The target is an immunity protein 40 domain-containing protein from Pseudomonas.

Target sequence: MTLADLQRLSVSQSELVLPYPHAITALQLLEATGAILMGWEGWLLYPDGRLGHSDMHQGTTDTSALSSSEAYSWAKASMTLSQNEHELQNETTDIKLLFCIVVNA

Starting binder, a nanobody (VHH), numbered sequentially along the chain: QLQLVESGGGLVQPGGSLRLSCAASGFTFGTGAMAWVRQPHGKGLEYIATIQGKTGKTYYSDSVKGRFTISRDNAKNTLYLQMNSLKPEDTAMYYCARLYRDGGRFQPYKGQGTQVTVSS

Here is the predicted structure of the unmutated complex.
Amino acid sequence: MTLADLQRLSVSQSELVLPYPHAITALQLLEATGAILMGWEGWLLYPDGRLGHSDMHQGTTDTSALSSSEAYSWAKASMTLSQNEHELQNETTDIKLLFCIVVNA
Amino acid sequence: QLQLVESGGGLVQPGGSLRLSCAASGFTFGTGAMAWVRQPHGKGLEYIATIQGKTGKTYYSDSVKGRFTISRDNAKNTLYLQMNSLKPEDTAMYYCARLYRDGGRFQPYKGQGTQVTVSS
Repeated sequence: MTLADLQRLSVSQSELVLPYPHAITALQLLEATGAILMGWEGWLLYPDGRLGHSDMHQGTTDTSALSSSEAYSWAKASMTLSQNEHELQNETTDIKLLFCIVVNA
Repeated sequence: QLQLVESGGGLVQPGGSLRLSCAASGFTFGTGAMAWVRQPHGKGLEYIATIQGKTGKTYYSDSVKGRFTISRDNAKNTLYLQMNSLKPEDTAMYYCARLYRDGGRFQPYKGQGTQVTVSS
């Protein structure tokens, strides 16, 4: 699976906005390109197709003291935690958590 | 102040086992999510396992799933990593980490690490 394939799966044409686990795959591929990761932001996909921003789920950190590998590793950990928390809080809803990956081009 | 001190590293033969410990202080241990990450010499940091504070639910990277077990003892403020069926590829500095959110933002804190060397 390539970054182009993942961009086609993204709910945004200009950003990589993906569900778990596709967001993890995107992090792996972006790291291999040398992209500088700034973090990620949570989006919500509602059953009617509306998109919203998640105030509860963000993976943006101060990366000024982090190596690239540290930034990517913490992003994977935080996405995993957020996905699990979302699933627990939304057991009876069809609201999906999506991960908007933020890189510094 | 916040401290995470790893121990239990050492030299072990392939196929062997080690149990790492992480003594935590300076924060409320029982509610916080904790993780283990590792860094092989000259390579990047690799996420390997997470345990949630409240639920105790665990997650593992594919590279260690089935071989490593993360656990915690809240009475002792200690995080553990049981490592079985060790391979030379598991040679790395192992760090425990506290995973914390402030206003929705992720803020990890990593300890100083303990070295694990798997060699015959």

All structures and outcomes here are computed, not measured.

## Round 1

Tyrosine in place of binder Gln52 leaves predicted affinity about the same. Glutamine only grazes target Leu81, Asn84, Glu85 and Leu88, whereas tyrosine packs against them. The closer contact brings no evident benefit, and the starting design remains the baseline.

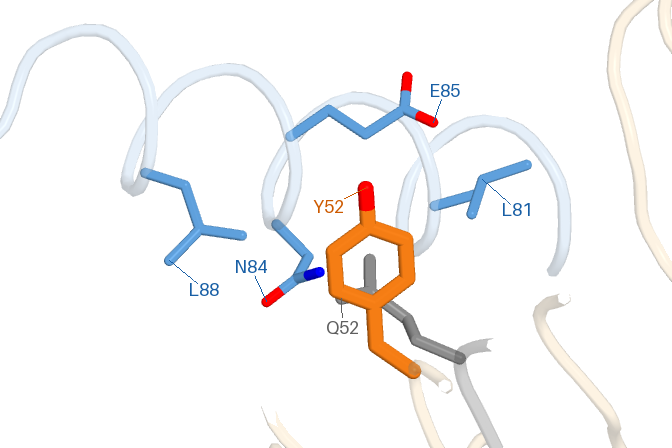
Tyrosine (orange) in place of binder Gln52 (gray), with target Leu81, Asn84, Glu85 and Leu88 (blue). Here and below, any dashes link polar atoms that lie close in one sampled model; the text counts only contacts that most of the models share.

## Round 2

Leucine in place of binder Phe106 is neither favored nor disfavored by the calculation. Leucine keeps the packing on target Ser78, loses Trp74 and gains a backbone hydrogen bond with Gln58. These changes may offset each other, and phenylalanine stays.

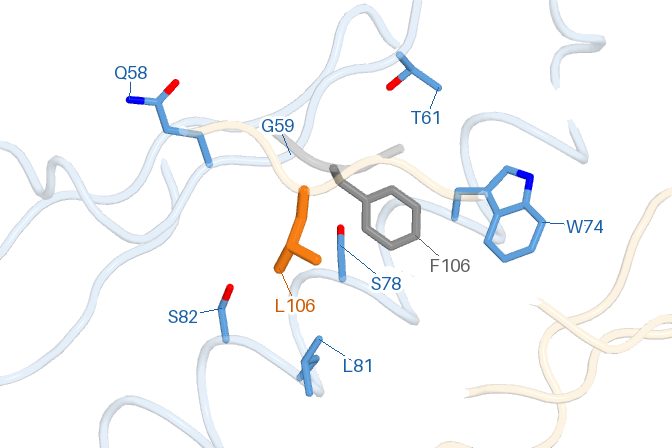
Leucine in place of binder Phe106, with target Gln58, Trp74 and Ser78.

## Round 3

With leucine in place of binder Tyr59, predicted binding is weaker. Tyrosine packs against target Thr80 and Asn84 and hydrogen-bonds to the latter. The variant cannot be placed reliably, but leucine's lack of a polar group may matter.

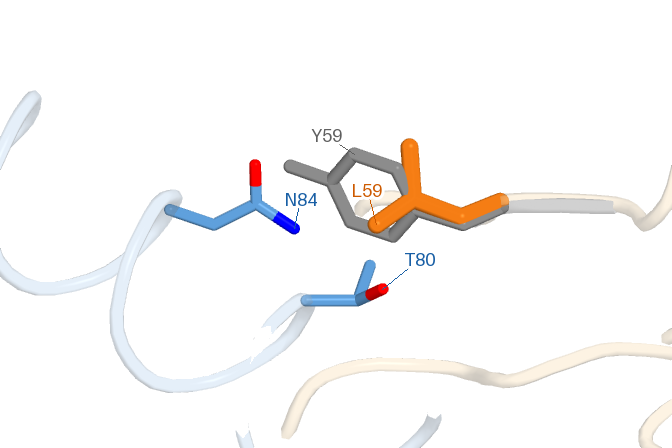
Leucine in place of binder Tyr59, overlaid on the baseline pose, with target Thr80 and Asn84.

## Round 4

Serine in place of binder Arg101, with tyrosine in place of Gly104, lowers predicted affinity. Arg101 hydrogen-bonds to target Ser82 and the Gln58 backbone and forms a salt bridge with Glu85, while binder Gly104 pairs with that same backbone. Serine probably cannot span this network, but the pose is uncertain and neither substitution is isolated.

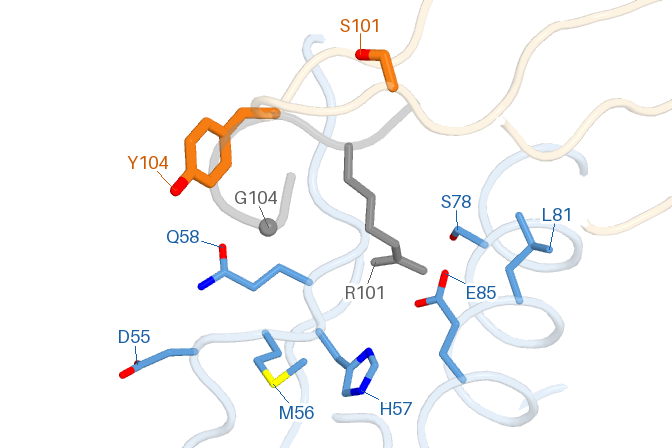
Serine and tyrosine in place of binder Arg101 and Gly104, overlaid on the baseline pose, with target Gln58 and Glu85.

## Round 5

Methionine in place of binder Arg105, with arginine in place of Pro108, is disfavored by the calculation. Arg105 only brushes target Gln58 and Thr60, while the proline rests on target Trp74. Disturbing that nonpolar contact could be costly, although no dependable pose shows which substitution matters.

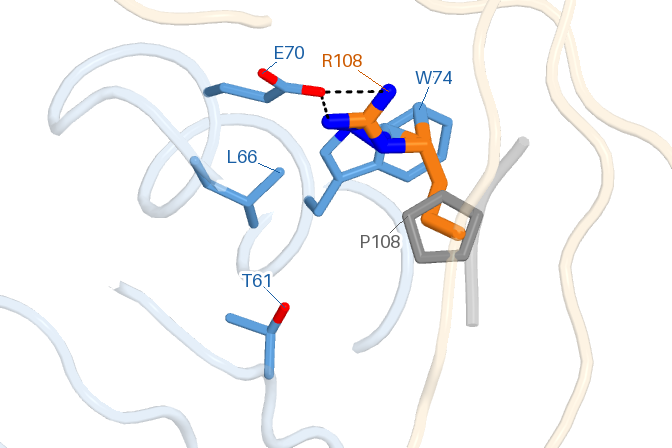
Arginine in place of binder Pro108, with target Glu70 and Trp74.

## Round 6

Tyrosine in place of binder Gln107 makes little difference to predicted binding and is not retained. Neither side chain contacts the target consistently. Binder Leu45 loses its backbone hydrogen bond to target Ser73 at no apparent cost.

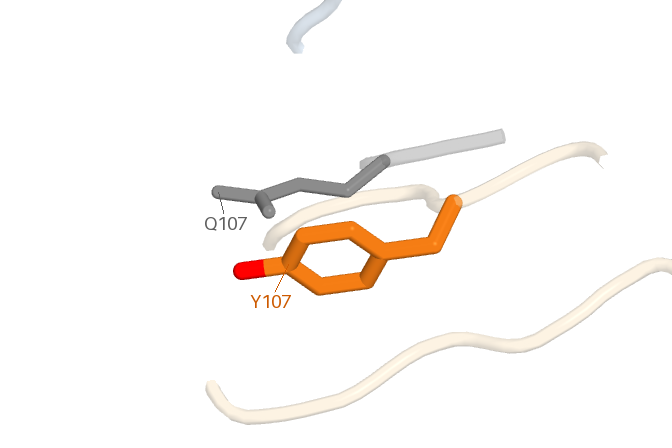
Tyrosine in place of binder Gln107, with no target residue close enough to draw.

## Round 7

Proline in place of binder Arg105 weakens predicted binding. Arginine's marginal contact with target Gln58 and Thr60 does not explain this, and the variant's placement is unresolved. Proline's rigid backbone may distort the surrounding loop.

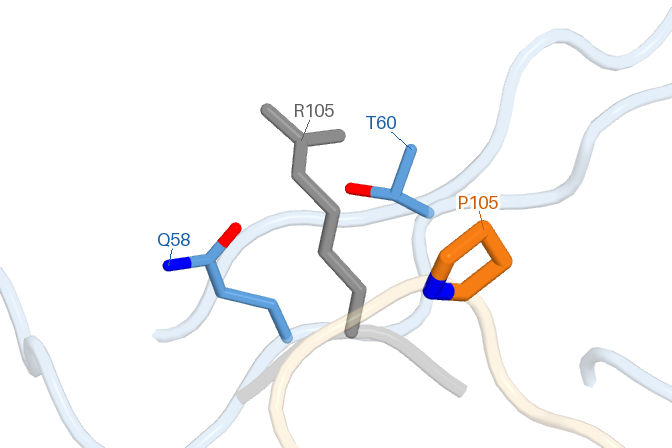
Proline in place of binder Arg105, with target Gln58 and Thr60.

## Round 8

With tyrosine in place of binder Gly104 and asparagine in place of Arg105, predicted affinity is essentially unchanged, so the baseline stands. Tyrosine loses glycine's backbone bond and merely skims target His57 and Gln58. Asparagine makes no lasting contact, and binder Phe106 gains packing on target Ala77. Tolerance of Tyr104 here suggests that losing Arg101 drives the result of round 4.

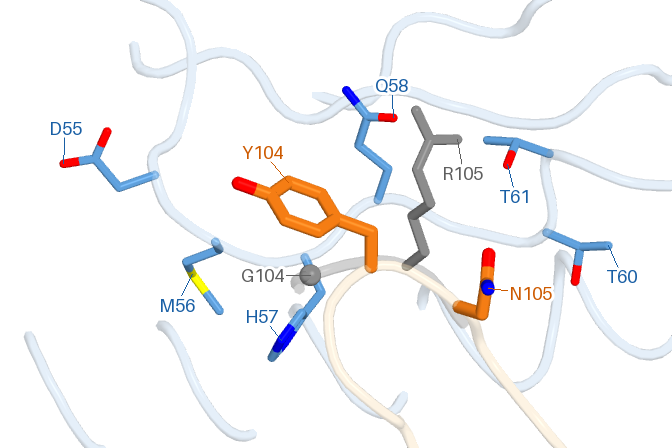
Tyrosine and asparagine in place of binder Gly104 and Arg105, with target His57, Gln58 and Thr60.

## Round 9

Histidine in place of binder Arg101 gives lower predicted affinity. No reliable pose emerges, but histidine, shorter and mostly uncharged, is unlikely to reproduce arginine's salt bridge with target Glu85 while also reaching Gln58 and Ser82.

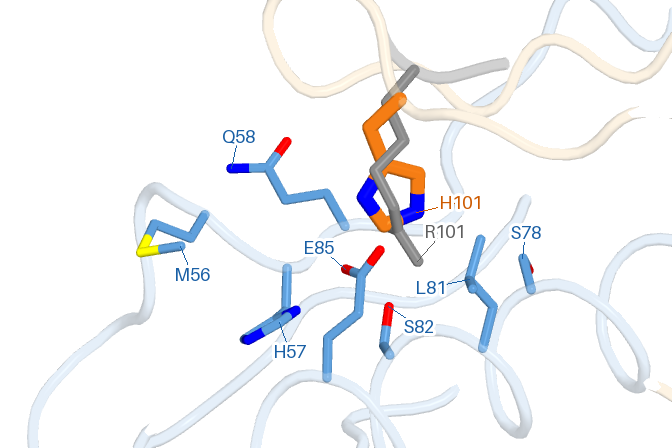
Histidine in place of binder Arg101, with target Gln58, Ser82 and Glu85.

## Round 10

Valine in place of binder Leu99 is disfavored by the calculation. Leucine lies against target Trp74 and Ala77, on a nonpolar helix face. Valine may be too short to fill this space, though its modelled position is uncertain.

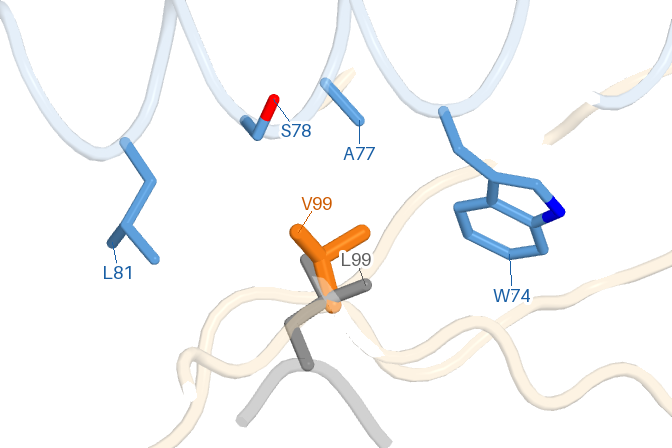
Valine in place of binder Leu99, with target Trp74 and Ala77.

## Round 11

With tryptophan in place of binder Phe106, predicted affinity is much higher. Phenylalanine contacts target Trp74 and Ser78. Tryptophan leaves Trp74, packs against Trp40, Ser78, Leu81 and Glu85, hydrogen-bonds to Ser82 and pairs backbones with Gln58. Binder Gln52 and Arg105 also gain packing on target Leu81 and Gln58, respectively.

Leu106 makes the same backbone bond without benefit, so the gain probably comes from the indole's larger surface and NH donor. This variant becomes the baseline.

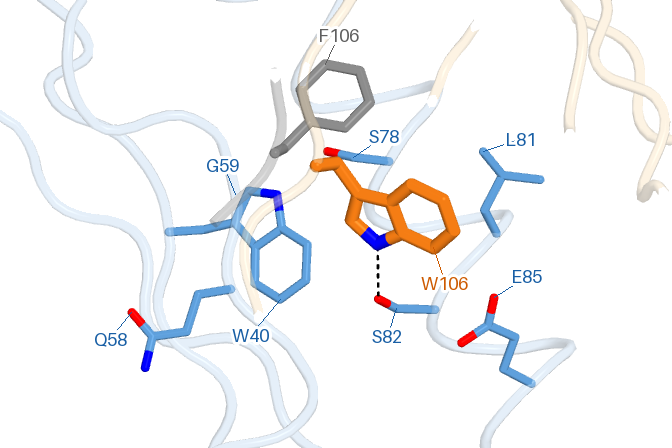
Tryptophan in place of binder Phe106, with target Trp40, Gln58, Ser78, Leu81, Ser82 and Glu85.

## Round 12

Aspartate in place of binder Tyr59 strengthens predicted binding and is carried forward. It keeps the packing on target Thr80 and trades contact with Asn84 for a hydrogen bond to Tyr20. Binder Lys57 now bonds to target Asn84. Taken with leucine's result, this suggests that position 59 suits a hydrogen-bonding side chain.

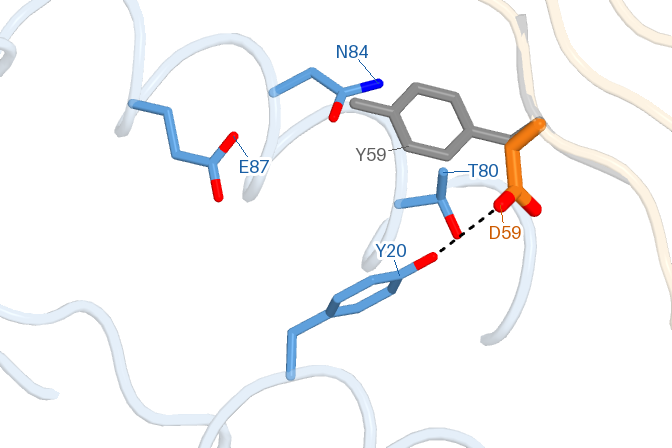
Aspartate in place of binder Tyr59, with target Tyr20, Thr80 and Asn84.

## Round 13

Valine in place of binder Thr50, with phenylalanine in place of Leu99, leaves predicted binding comparable, and neither is kept. Position 50 shifts from target Ala77 to Thr80 and Leu81, while phenylalanine preserves leucine's packing on Trp74, Ala77 and Leu81. Binder Trp106 gains backbone bonds with target Gly59 and Thr61 but loses Trp40, possibly an even exchange.

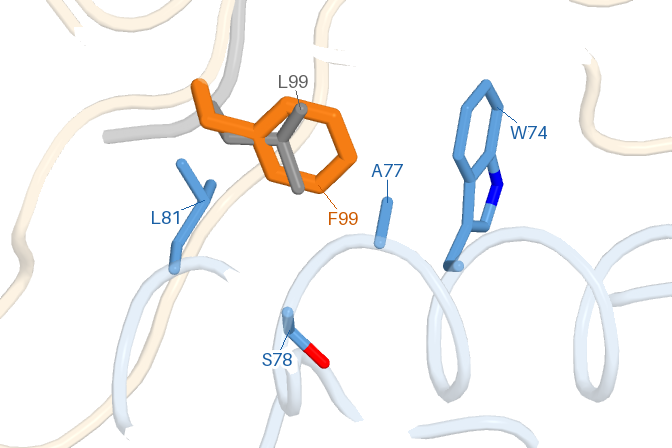
Phenylalanine in place of binder Leu99, with target Trp74, Ala77 and Leu81.

## Round 14

Asparagine in place of binder Ala33, with aspartate in place of Gln52, is favored by the calculation, and both enter the baseline. Each position still packs against target Leu81. Glutamine's hydrogen bond to the Leu81 backbone gives way to one from aspartate to target Asn84, which loses its bond to binder Lys57. This rearrangement may help, but neither substitution can be credited alone.

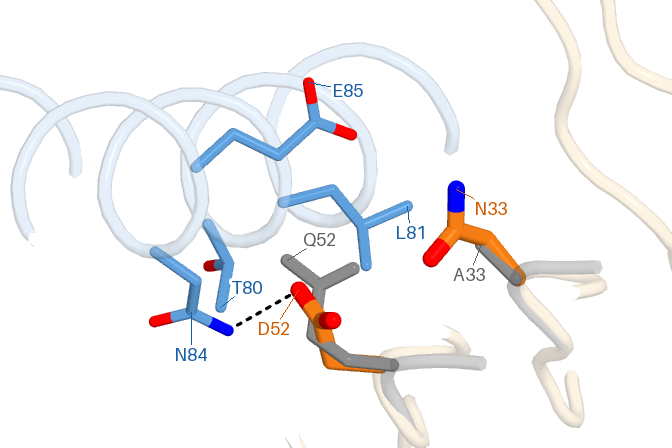
Asparagine and aspartate in place of binder Ala33 and Gln52, with target Leu81 and Asn84.

## Round 15

With methionine in place of binder Asn33 and threonine in place of Arg101, predicted binding is far weaker. In the baseline, asparagine touches target Leu81, and arginine bonds to target His57 and the Met56 backbone while pairing with Glu85. The variant has no trustworthy pose. Losing the salt bridge fits earlier results, though methionine may contribute.

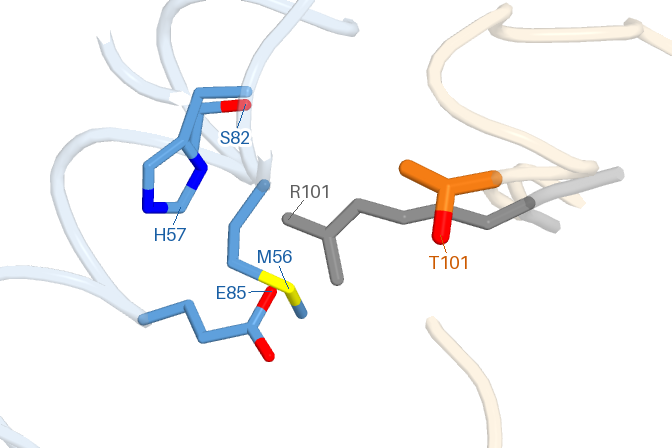
Threonine in place of binder Arg101, with target Met56, His57 and Glu85.

## Round 16

Arginine in place of binder Leu99 sharply lowers predicted affinity. Leucine sits among target Trp74, Ala77, Ser78 and Leu81. The new arrangement is unresolved, but burying a charge in this largely nonpolar patch is probably costly.

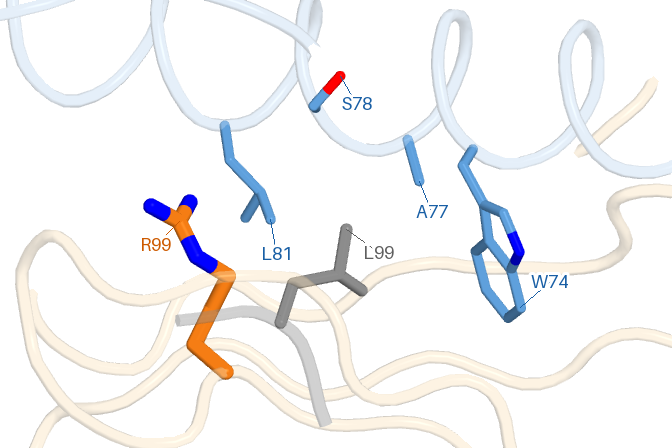
Arginine in place of binder Leu99, overlaid on the baseline pose, with target Trp74, Ala77, Ser78 and Leu81.

## Round 17

Tyrosine in place of binder Thr50, with histidine in place of Arg105, is strongly disfavored by the calculation. Position 50 leaves target Ala77 to pack on Thr80 and Leu81 and bond to Asn84. Histidine exchanges arginine's hydrogen bond to target Thr61 for one to Gln58.

Meanwhile, binder Asp52 and Trp106 lose their packing on target Leu81 and Trp40, respectively. The bulky tyrosine may unsettle the interface, but its effect cannot be separated from histidine's.

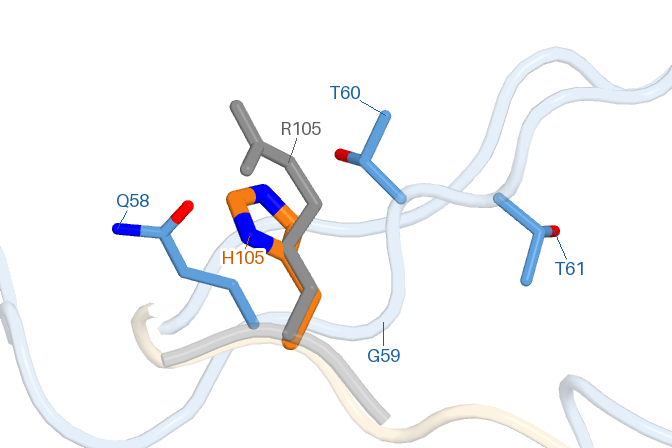
Histidine in place of binder Arg105, with target Gln58, Thr60 and Thr61.

## Round 18

With serine in place of binder Lys57, predicted affinity is lower. Lysine lies along target Asn84 and forms a salt bridge with Glu87, whereas serine scarcely reaches Asn84. The lost length and charge are the likely cause, and lysine stays.

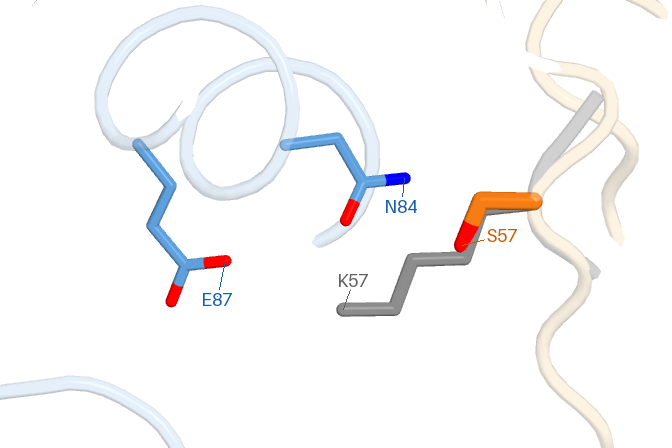
Serine in place of binder Lys57, with target Asn84 and Glu87.

## Final design and target preferences

The best design overall is the baseline from round 14, with Asn33, Asp52, Asp59 and Trp106. Its predicted affinity is much higher than that of the start, and its interface is modelled with confidence.

Final sequence: QLQLVESGGGLVQPGGSLRLSCAASGFTFGTGNMAWVRQPHGKGLEYIATIDGKTGKTDYSDSVKGRFTISRDNAKNTLYLQMNSLKPEDTAMYYCARLYRDGGRWQPYKGQGTQVTVSS

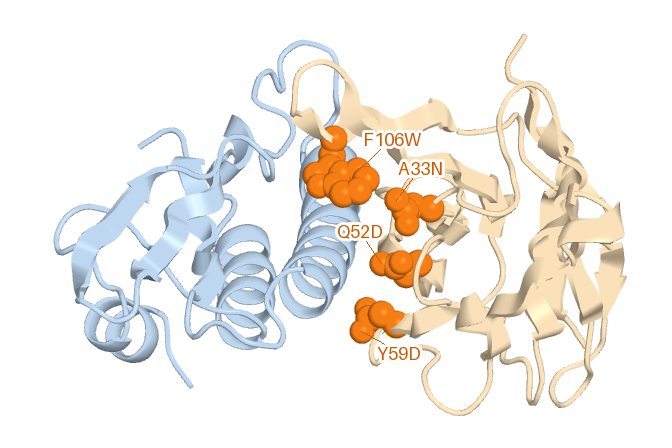
The final complex, with the target pale blue, the binder pale orange and side chains that differ from the start as orange spheres.

The predictions favor a binder that covers the target helix from Ser69 to Glu87 and reaches the loop around Gln58. Binder Val37, Leu45, Ala97, Leu99, Pro108 and Lys110 surround target Trp74, while binder Leu45 and Tyr47 add backbone hydrogen bonds. Position 99 appears to need a nonpolar side chain at least as large as leucine. Tryptophan at 106 brings the largest gain, combining broad packing with a hydrogen bond to target Ser82.

Around this core, the calculation favors long, positive side chains at binder positions 101 and 57, opposite target Glu85 and Glu87. It also favors binder Asn33 with Asp52 as a pair, and Asp59, although the latter's bond to target Tyr20 is absent from the final model. The binder changes to avoid, by these predictions, are shortening Arg101 or Lys57, valine or arginine at 99, leucine at 59, proline at 105, and the combinations of Met105 with Arg108 and Tyr50 with His105.